# Tuning a minibinder against GlcG, side chain by side chain

The target was GlcG, a protein from Pseudomonadota, and the sequence used may be one domain of it.

Target sequence: MVDIVPTHRLTHEATMKMLAAGVAKADEIGVKIALAVCDQSCQILGYLVMDGARFFAARTTTKKAMTAASQRLPTGYAAPEQVLSMQIRMDGDFTNMPGGLPIIYDGQVIGGIGAGGAKQEEDVIVAKAALAALGLPETKA

The starting binder, a 75-residue minibinder: MEEKVKEILRKMADGKATDEDKDFLFQYAKGKGNAIKFMRLIQEVAKEYADSDLYSEMEGAYDEATQILLAALKQ

A model of the two together, with the target as the first chain:
Amino acid sequence: MVDIVPTHRLTHEATMKMLAAGVAKADEIGVKIALAVCDQSCQILGYLVMDGARFFAARTTTKKAMTAASQRLPTGYAAPEQVLSMQIRMDGDFTNMPGGLPIIYDGQVIGGIGAGGAKQEEDVIVAKAALAALGLPETKA
Amino acid sequence: MEEKVKEILRKMADGKATDEDKDFLFQYAKGKGNAIKFMRLIQEVAKEYADSDLYSEMEGAYDEATQILLAALKQ
Repeated sequence: MVDIVPTHRLTHEATMKMLAAGVAKADEIGVKIALAVCDQSCQILGYLVMDGARFFAARTTTKKAMTAASQRLPTGYAAPEQVLSMQIRMDGDFTNMPGGLPIIYDGQVIGGIGAGGAKQEEDVIVAKAALAALGLPETKA
Repeated sequence: MEEKVKEILRKMADGKATDEDKDFLFQYAKGKGNAIKFMRLIQEVAKEYADSDLYSEMEGAYDEATQILLAALKQ
């Protein structure tokens, strides 16, 4: 029996790196997006809105990061019953829109990354590029 | 009735939903057994927009419709 377990947390440097890489990918593919990074407790660690990003991207993007961290899976694949349950439990801080990925290190979810404001596939591409900046395993779709 | 819900959700993505449309969604969501159906319809309509230039607007509509649902469940 143990009372304390070791865990990992993202540094602010890692957060900045992910945000920069996401912006670079968005520029490469010609879209304007918002990016959000949260920790395992769904505290937002970093948030960035590209100039020209659409108004609705801001709120949805933070939900993608938090949802991915909480469910330990990419956003977009939950059944309607699960989605309703999670919307109630998270008081609306949940989304089943693709573009959120869990940040996993050493078998532990240490946070989430979300991208929003472009088309569905483009949001996912940007989120994957942001995550890849850390050299961590990609969560499969 | 489900088709009317889907049409209102599309109108929300277009920025053309009226207050009467949103009240219809609210009353629908309060109906017995309709919360899960409403969530399914929201997700179905959102999938229609996956490759659309209006996808970001549909994400906003998804969020607003979800807030209507949650508000209906609290009453």

The site on the target combined a largely hydrophobic helix face (P80, V83, L84, I88), a loop carrying N96 and M97, and a set of positive side chains (R54, R59, K63, K64, K119). The binder met it with helices 3 and 4 and the loop between them.

Every structure and outcome here was computed, and none was measured. A script chose the mutations, and each candidate was built on and compared with the best design so far, called the reference.

## 1. K74R

Binder K74, on helix 4, formed a salt bridge with target D91. Swapping it for arginine was predicted to be neutral, and the reference stood. The bridge persisted, suggesting that either positive side chain suited this spot.

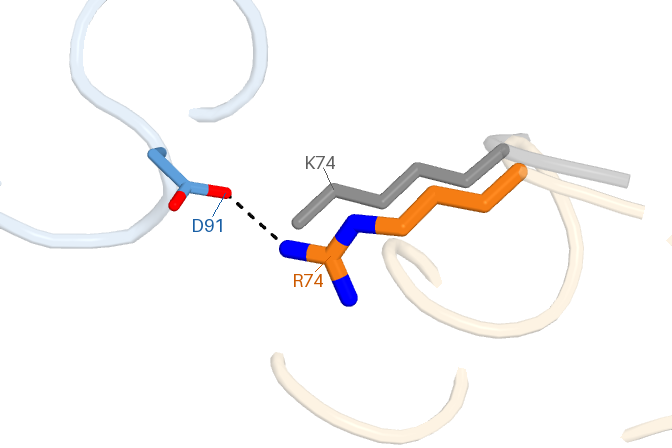
K74R beside target D91, with the old side chain in gray, the new one in orange and the target in blue. Each close-up shows one of several predicted models, with close polar atoms joined by dashes; the text goes by what most predictions agree on, which may be fewer bonds.

## 2. G60Q/L69W

On helix 4, G60 grazed target F56 and L69 rested against target L84. This pair was predicted to be neutral and was not kept. Q60 met F56, and W69 spread across target L84, Q87 and I88. However, binder L70 lost I88, among other losses, so the added bulk may simply have traded contacts.

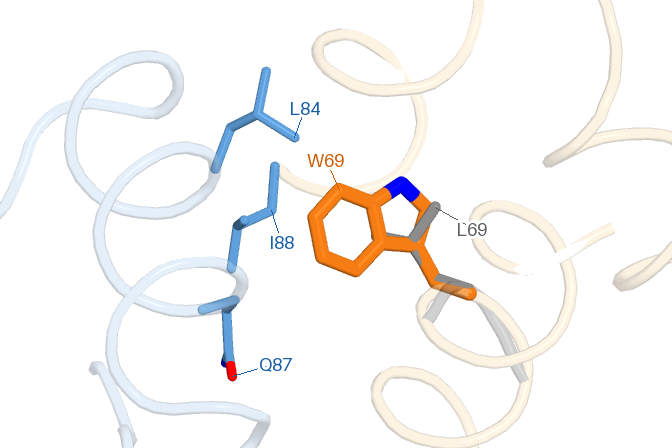
L69W with target L84, Q87 and I88.

## 3. Q43E/E59D

Q43, on helix 3, touched target V83 and hydrogen-bonded to target N96. E59, on helix 4, lay against target T60 and M97 and paired with target K64, close to the like charge of target D123.

The mutations were predicted to boost binding, giving a new reference. E43 kept the hydrogen bond but left V83, while D59 kept the same partners. Nearby, binder D63 gained target T60 and lost its bridge to target R59. Extra negative charge may have suited this positive site, but neither mutation was tested alone.

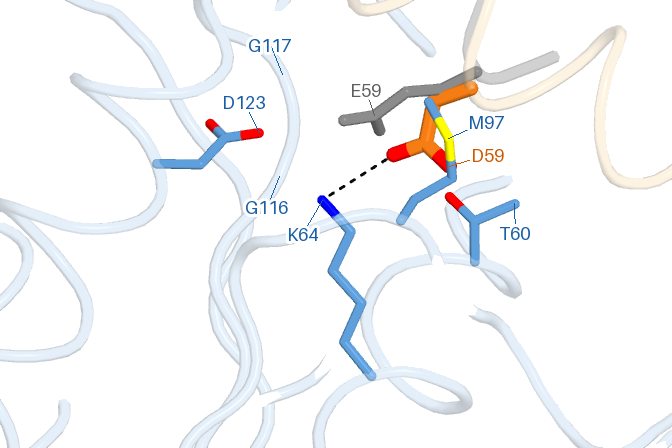
E59D among target T60, K64, M97 and D123.

## 4. R40S/S52M

In the reference, R40 on helix 3 touched target P80 and bridged to target E81, while loop residue S52 skimmed target K119. The changes were predicted to be strongly deleterious and were dropped. S40 retained P80 but not the bridge, and M52 found no stable partner. Binder E57 also lost its bridge to target R54. The lost charge pairs were a plausible cause.

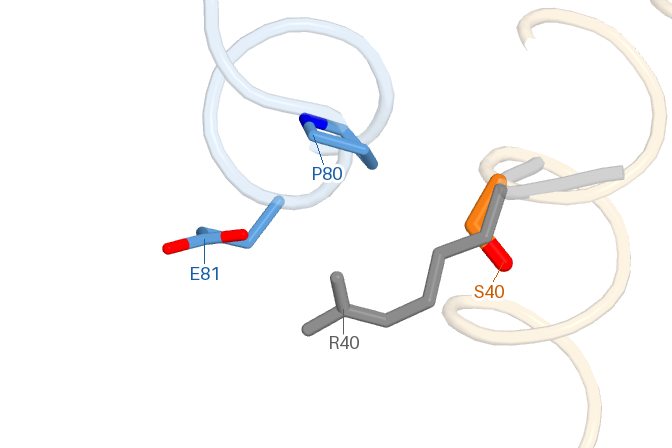
R40S beside target P80 and E81.

## 5. I36L/T66V

I36 on helix 3 contacted target P80, E81 and L84, and T66 on helix 4 contacted target Q87. The predicted effect was neutral, leaving the reference unchanged. Both replacements kept those partners, probably because each was about the size of its predecessor.

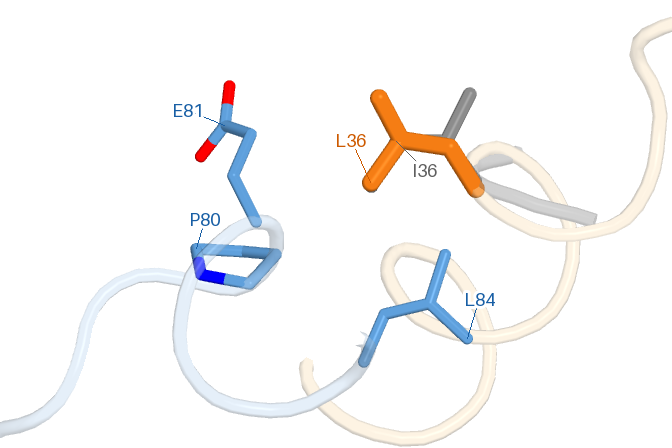
I36L against target P80, E81 and L84.

## 6. Y55L

Y55, early in helix 4, lay against target M97, K119 and Q120. Leucine here was predicted to diminish binding and was not adopted. It still reached K119 and Q120 but lost M97, perhaps giving up a useful contact with nothing in return.

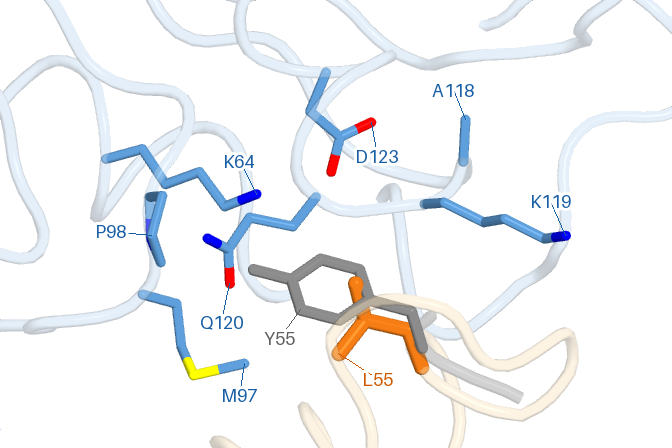
Y55L with target M97, K119, Q120 and their neighbors.

## 7. Y55A

The same tyrosine, with its contacts to target M97, K119 and Q120, was next cut back to alanine. This was predicted to be beneficial, and the candidate became the reference.

A55 touched only K119, but other contacts appeared. The backbone of binder A46 hydrogen-bonded to target Q120, binder E57 settled against target R54, and binder D63 regained its bridge to target R59. A very small side chain may have let the surfaces seat together in a way that tyrosine and leucine did not.

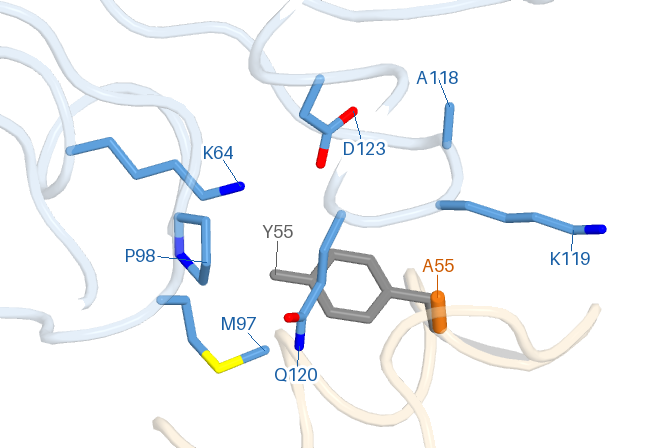
Y55A with target M97, K119, Q120 and their neighbors.

## 8. E43N/A55S

Binder E43 touched target P80 and hydrogen-bonded to target N96, while A55 contacted target K119. Together, these mutations were predicted to diminish binding sharply, and both were discarded. S55 still met K119, but N43 lost the hydrogen bond and made only glancing contacts. Asparagine was probably too short, although a cost from serine could not be excluded.

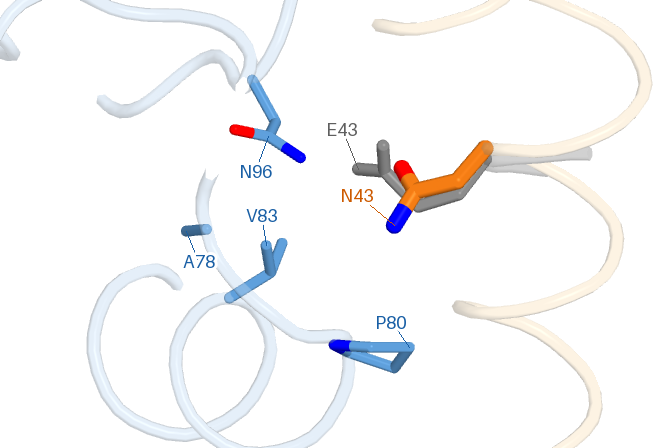
E43N near target A78, P80, V83 and N96.

## 9. S56G/G60V

On helix 4, S56 sat against target R54 and G117, and G60 only brushed target T60. The pair was predicted to boost binding and was carried forward in a new reference. G56 made little contact, whereas V60 leaned on target F56. Covering an aromatic ring with a compact hydrophobic group was a likely benefit, though removing the serine may also have mattered.

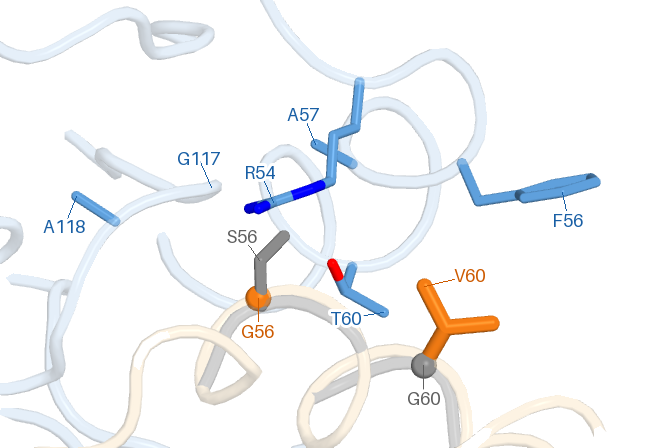
S56G/G60V with target R54, F56, T60 and G117.

## 10. E43R/Q67R

Binder E43 engaged target P80 and N96, while Q67 on helix 4 lay at the fringe of target K63 and G92. Introducing two arginines was predicted to be strongly deleterious, so the reference held. R43 lost the bond to N96, R67 put positive charge beside K63, and binder D63 lost its bridge to target R59. Lost bonds and repulsion could both have contributed.

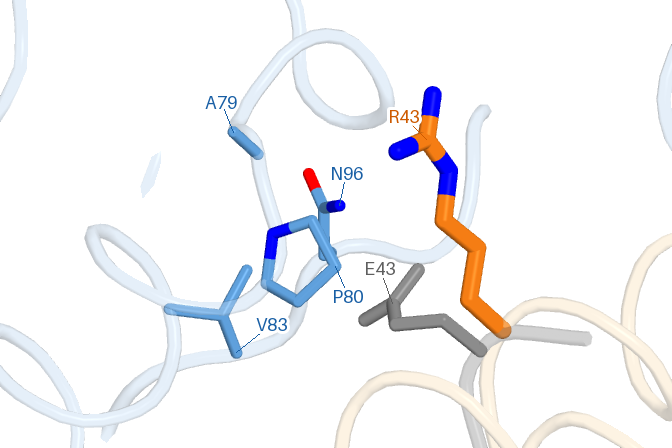
E43R near target A79, P80, V83 and N96.

## 11. A55Y/V60G

A55 touched target K119 and V60 touched target F56, and both were returned to their starting identities. This was predicted to diminish binding greatly and was not kept. Y55 recovered target M97 and Q120, but G60 scarcely reached F56. Binder A46 lost its hydrogen bond to Q120, and binder D51 its salt bridge to K119. This fitted the idea that bulk at position 55 hindered neighboring contacts, without isolating that effect.

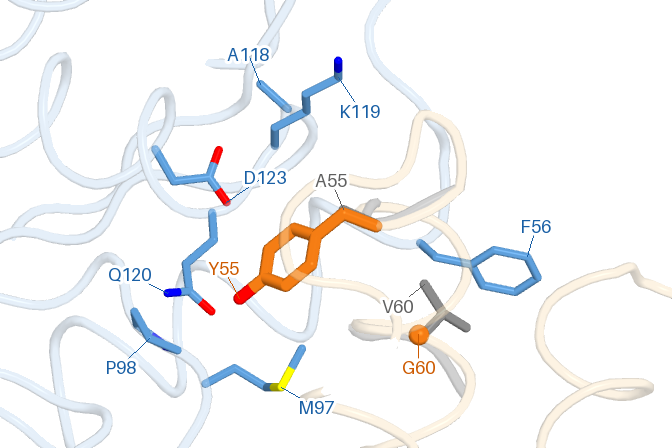
A55Y/V60G with target F56, M97, K119 and Q120.

## 12. Y62R

Y62, midway along helix 4, lay against target N96 and M97 and hydrogen-bonded to the N96 backbone. Arginine was predicted to be highly deleterious and was rejected. R62 preserved the hydrogen bond and the M97 contact, but neither it nor binder E43 nestled against N96 any longer. Binder A46 also lost target M97 and Q120. The aromatic ring apparently supported the surrounding fit in a way a flexible, charged chain could not.

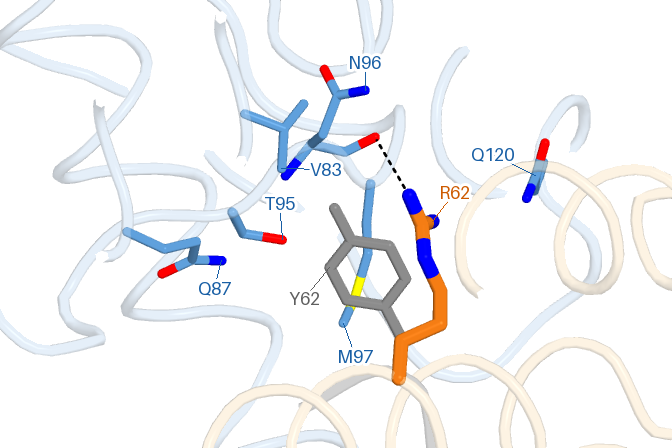
Y62R with target T95, N96, M97 and nearby residues.

## 13. E57D/D59A

On helix 4, E57 formed a salt bridge with target R54, and D59 formed one with target K64. The combination was predicted to be deleterious, and the reference stayed. D57 kept its bridge and touched target F56. A59 still met target T60 and M97 but could not pair with K64, which was the likelier cost, even with the repulsion from target D123 removed.

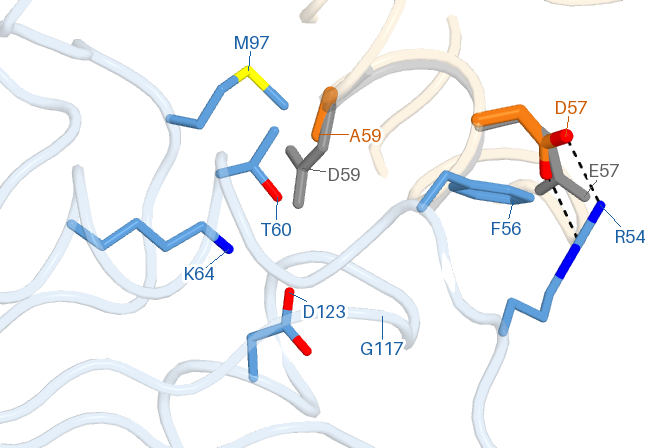
E57D/D59A with target R54, F56, T60, K64 and M97.

## 14. D51N/S52I

In the binder's loop, D51 paired with target K119, which S52 touched only lightly. These mutations were predicted to be severely deleterious and were set aside. The model could not place the binder reliably, so contacts could not explain the result. Losing the charge that faced K119 was one possible cause.

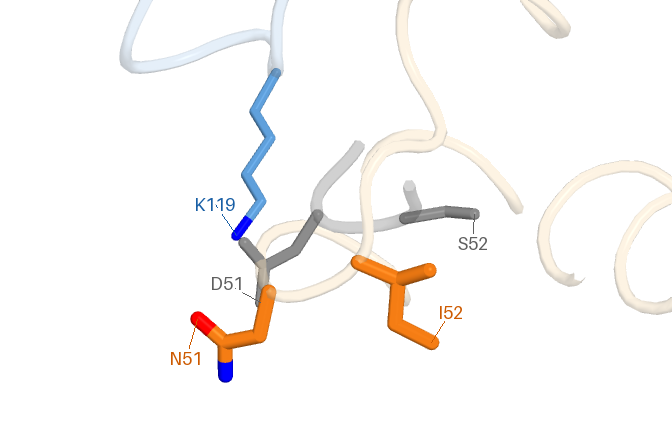
D51N/S52I with target K119.

## 15. D51R/D59H

Binder D51 and D59 bridged to target K119 and K64, respectively. Replacing both was predicted to diminish binding steeply, and neither change was retained. R51 hardly engaged the target, while H59 kept target T60 and M97 without the bridge. Stripping both lysines of these acidic partners was the probable reason.

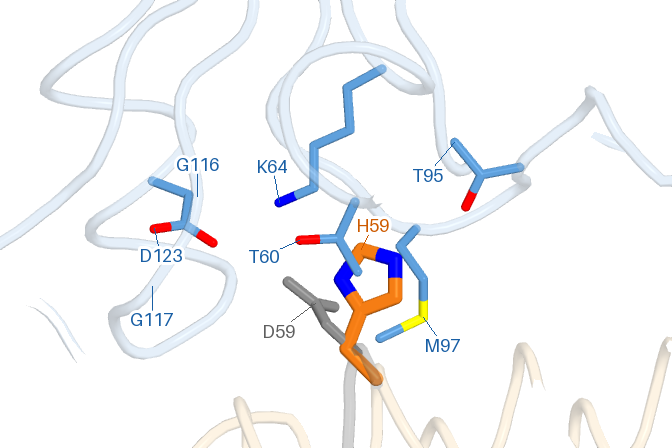
D59H among target T60, K64, M97 and D123.

## 16. E43Q/A50E

On helix 3, E43 contacted target P80 and N96, while A50 touched target Q120 and shared a backbone-to-backbone hydrogen bond with it. The predicted effect was deleterious, and the reference was retained. Q43 still hydrogen-bonded to N96, and E50 kept both interactions with Q120, so the contacts offered little explanation. A preference for negative charge at position 43 would fit the other variants there, but A50E might also have been responsible.

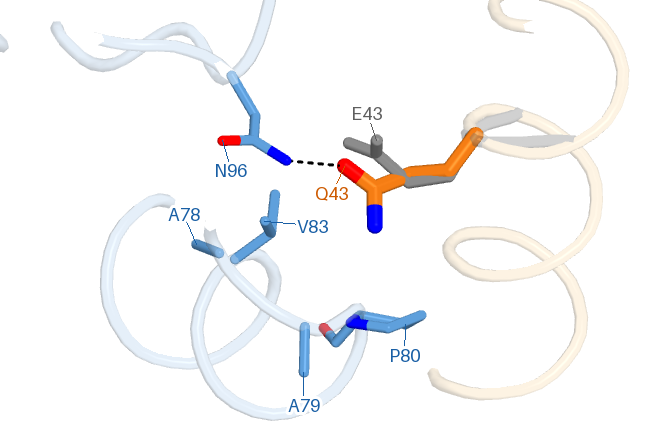
E43Q near target P80, V83 and N96.

## The final design

The best design was candidate 9, carrying Q43E/Y55A/S56G/E59D/G60V. Together, these mutations were predicted to boost binding greatly over the start, and the interface was modelled with confidence.

Final sequence: MEEKVKEILRKMADGKATDEDKDFLFQYAKGKGNAIKFMRLIEEVAKEYADSDLAGEMDVAYDEATQILLAALKQ

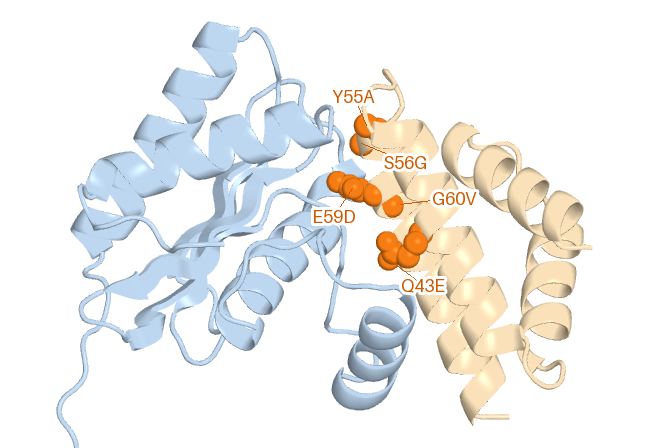
The final complex, with the target in pale blue, the binder in pale orange and the side chains that differ from the start as orange spheres.

## What this target wants from a binder

The predictions favored acidic residues facing the target's positive ones: binder D51 and D53 at K119, E57 at R54, D59 at K64, and D63 at R59 and K63. Conversely, binder R40 paired with target E81, and either lysine or arginine at binder position 74 served target D91.

At the target's N96 and M97 loop, the models favored glutamate at binder position 43 and tyrosine at 62. They also preferred alanine at 55, and glycine at 56 together with valine at 60, the latter against target F56. Binder I36, M39, L69, L70 and L73 covered the hydrophobic helix face, where the substitutions tried brought no predicted gain.

The predictions argued against removing the salt bridges at binder positions 40, 51 and 59, shortening residue 43, placing positive charge near the target's lysines, putting bulk at 55, or trading the ring at 62 for arginine. Of these warnings, only those for positions 55 and 62 rested on single mutations, and the rest were inferred from pairs.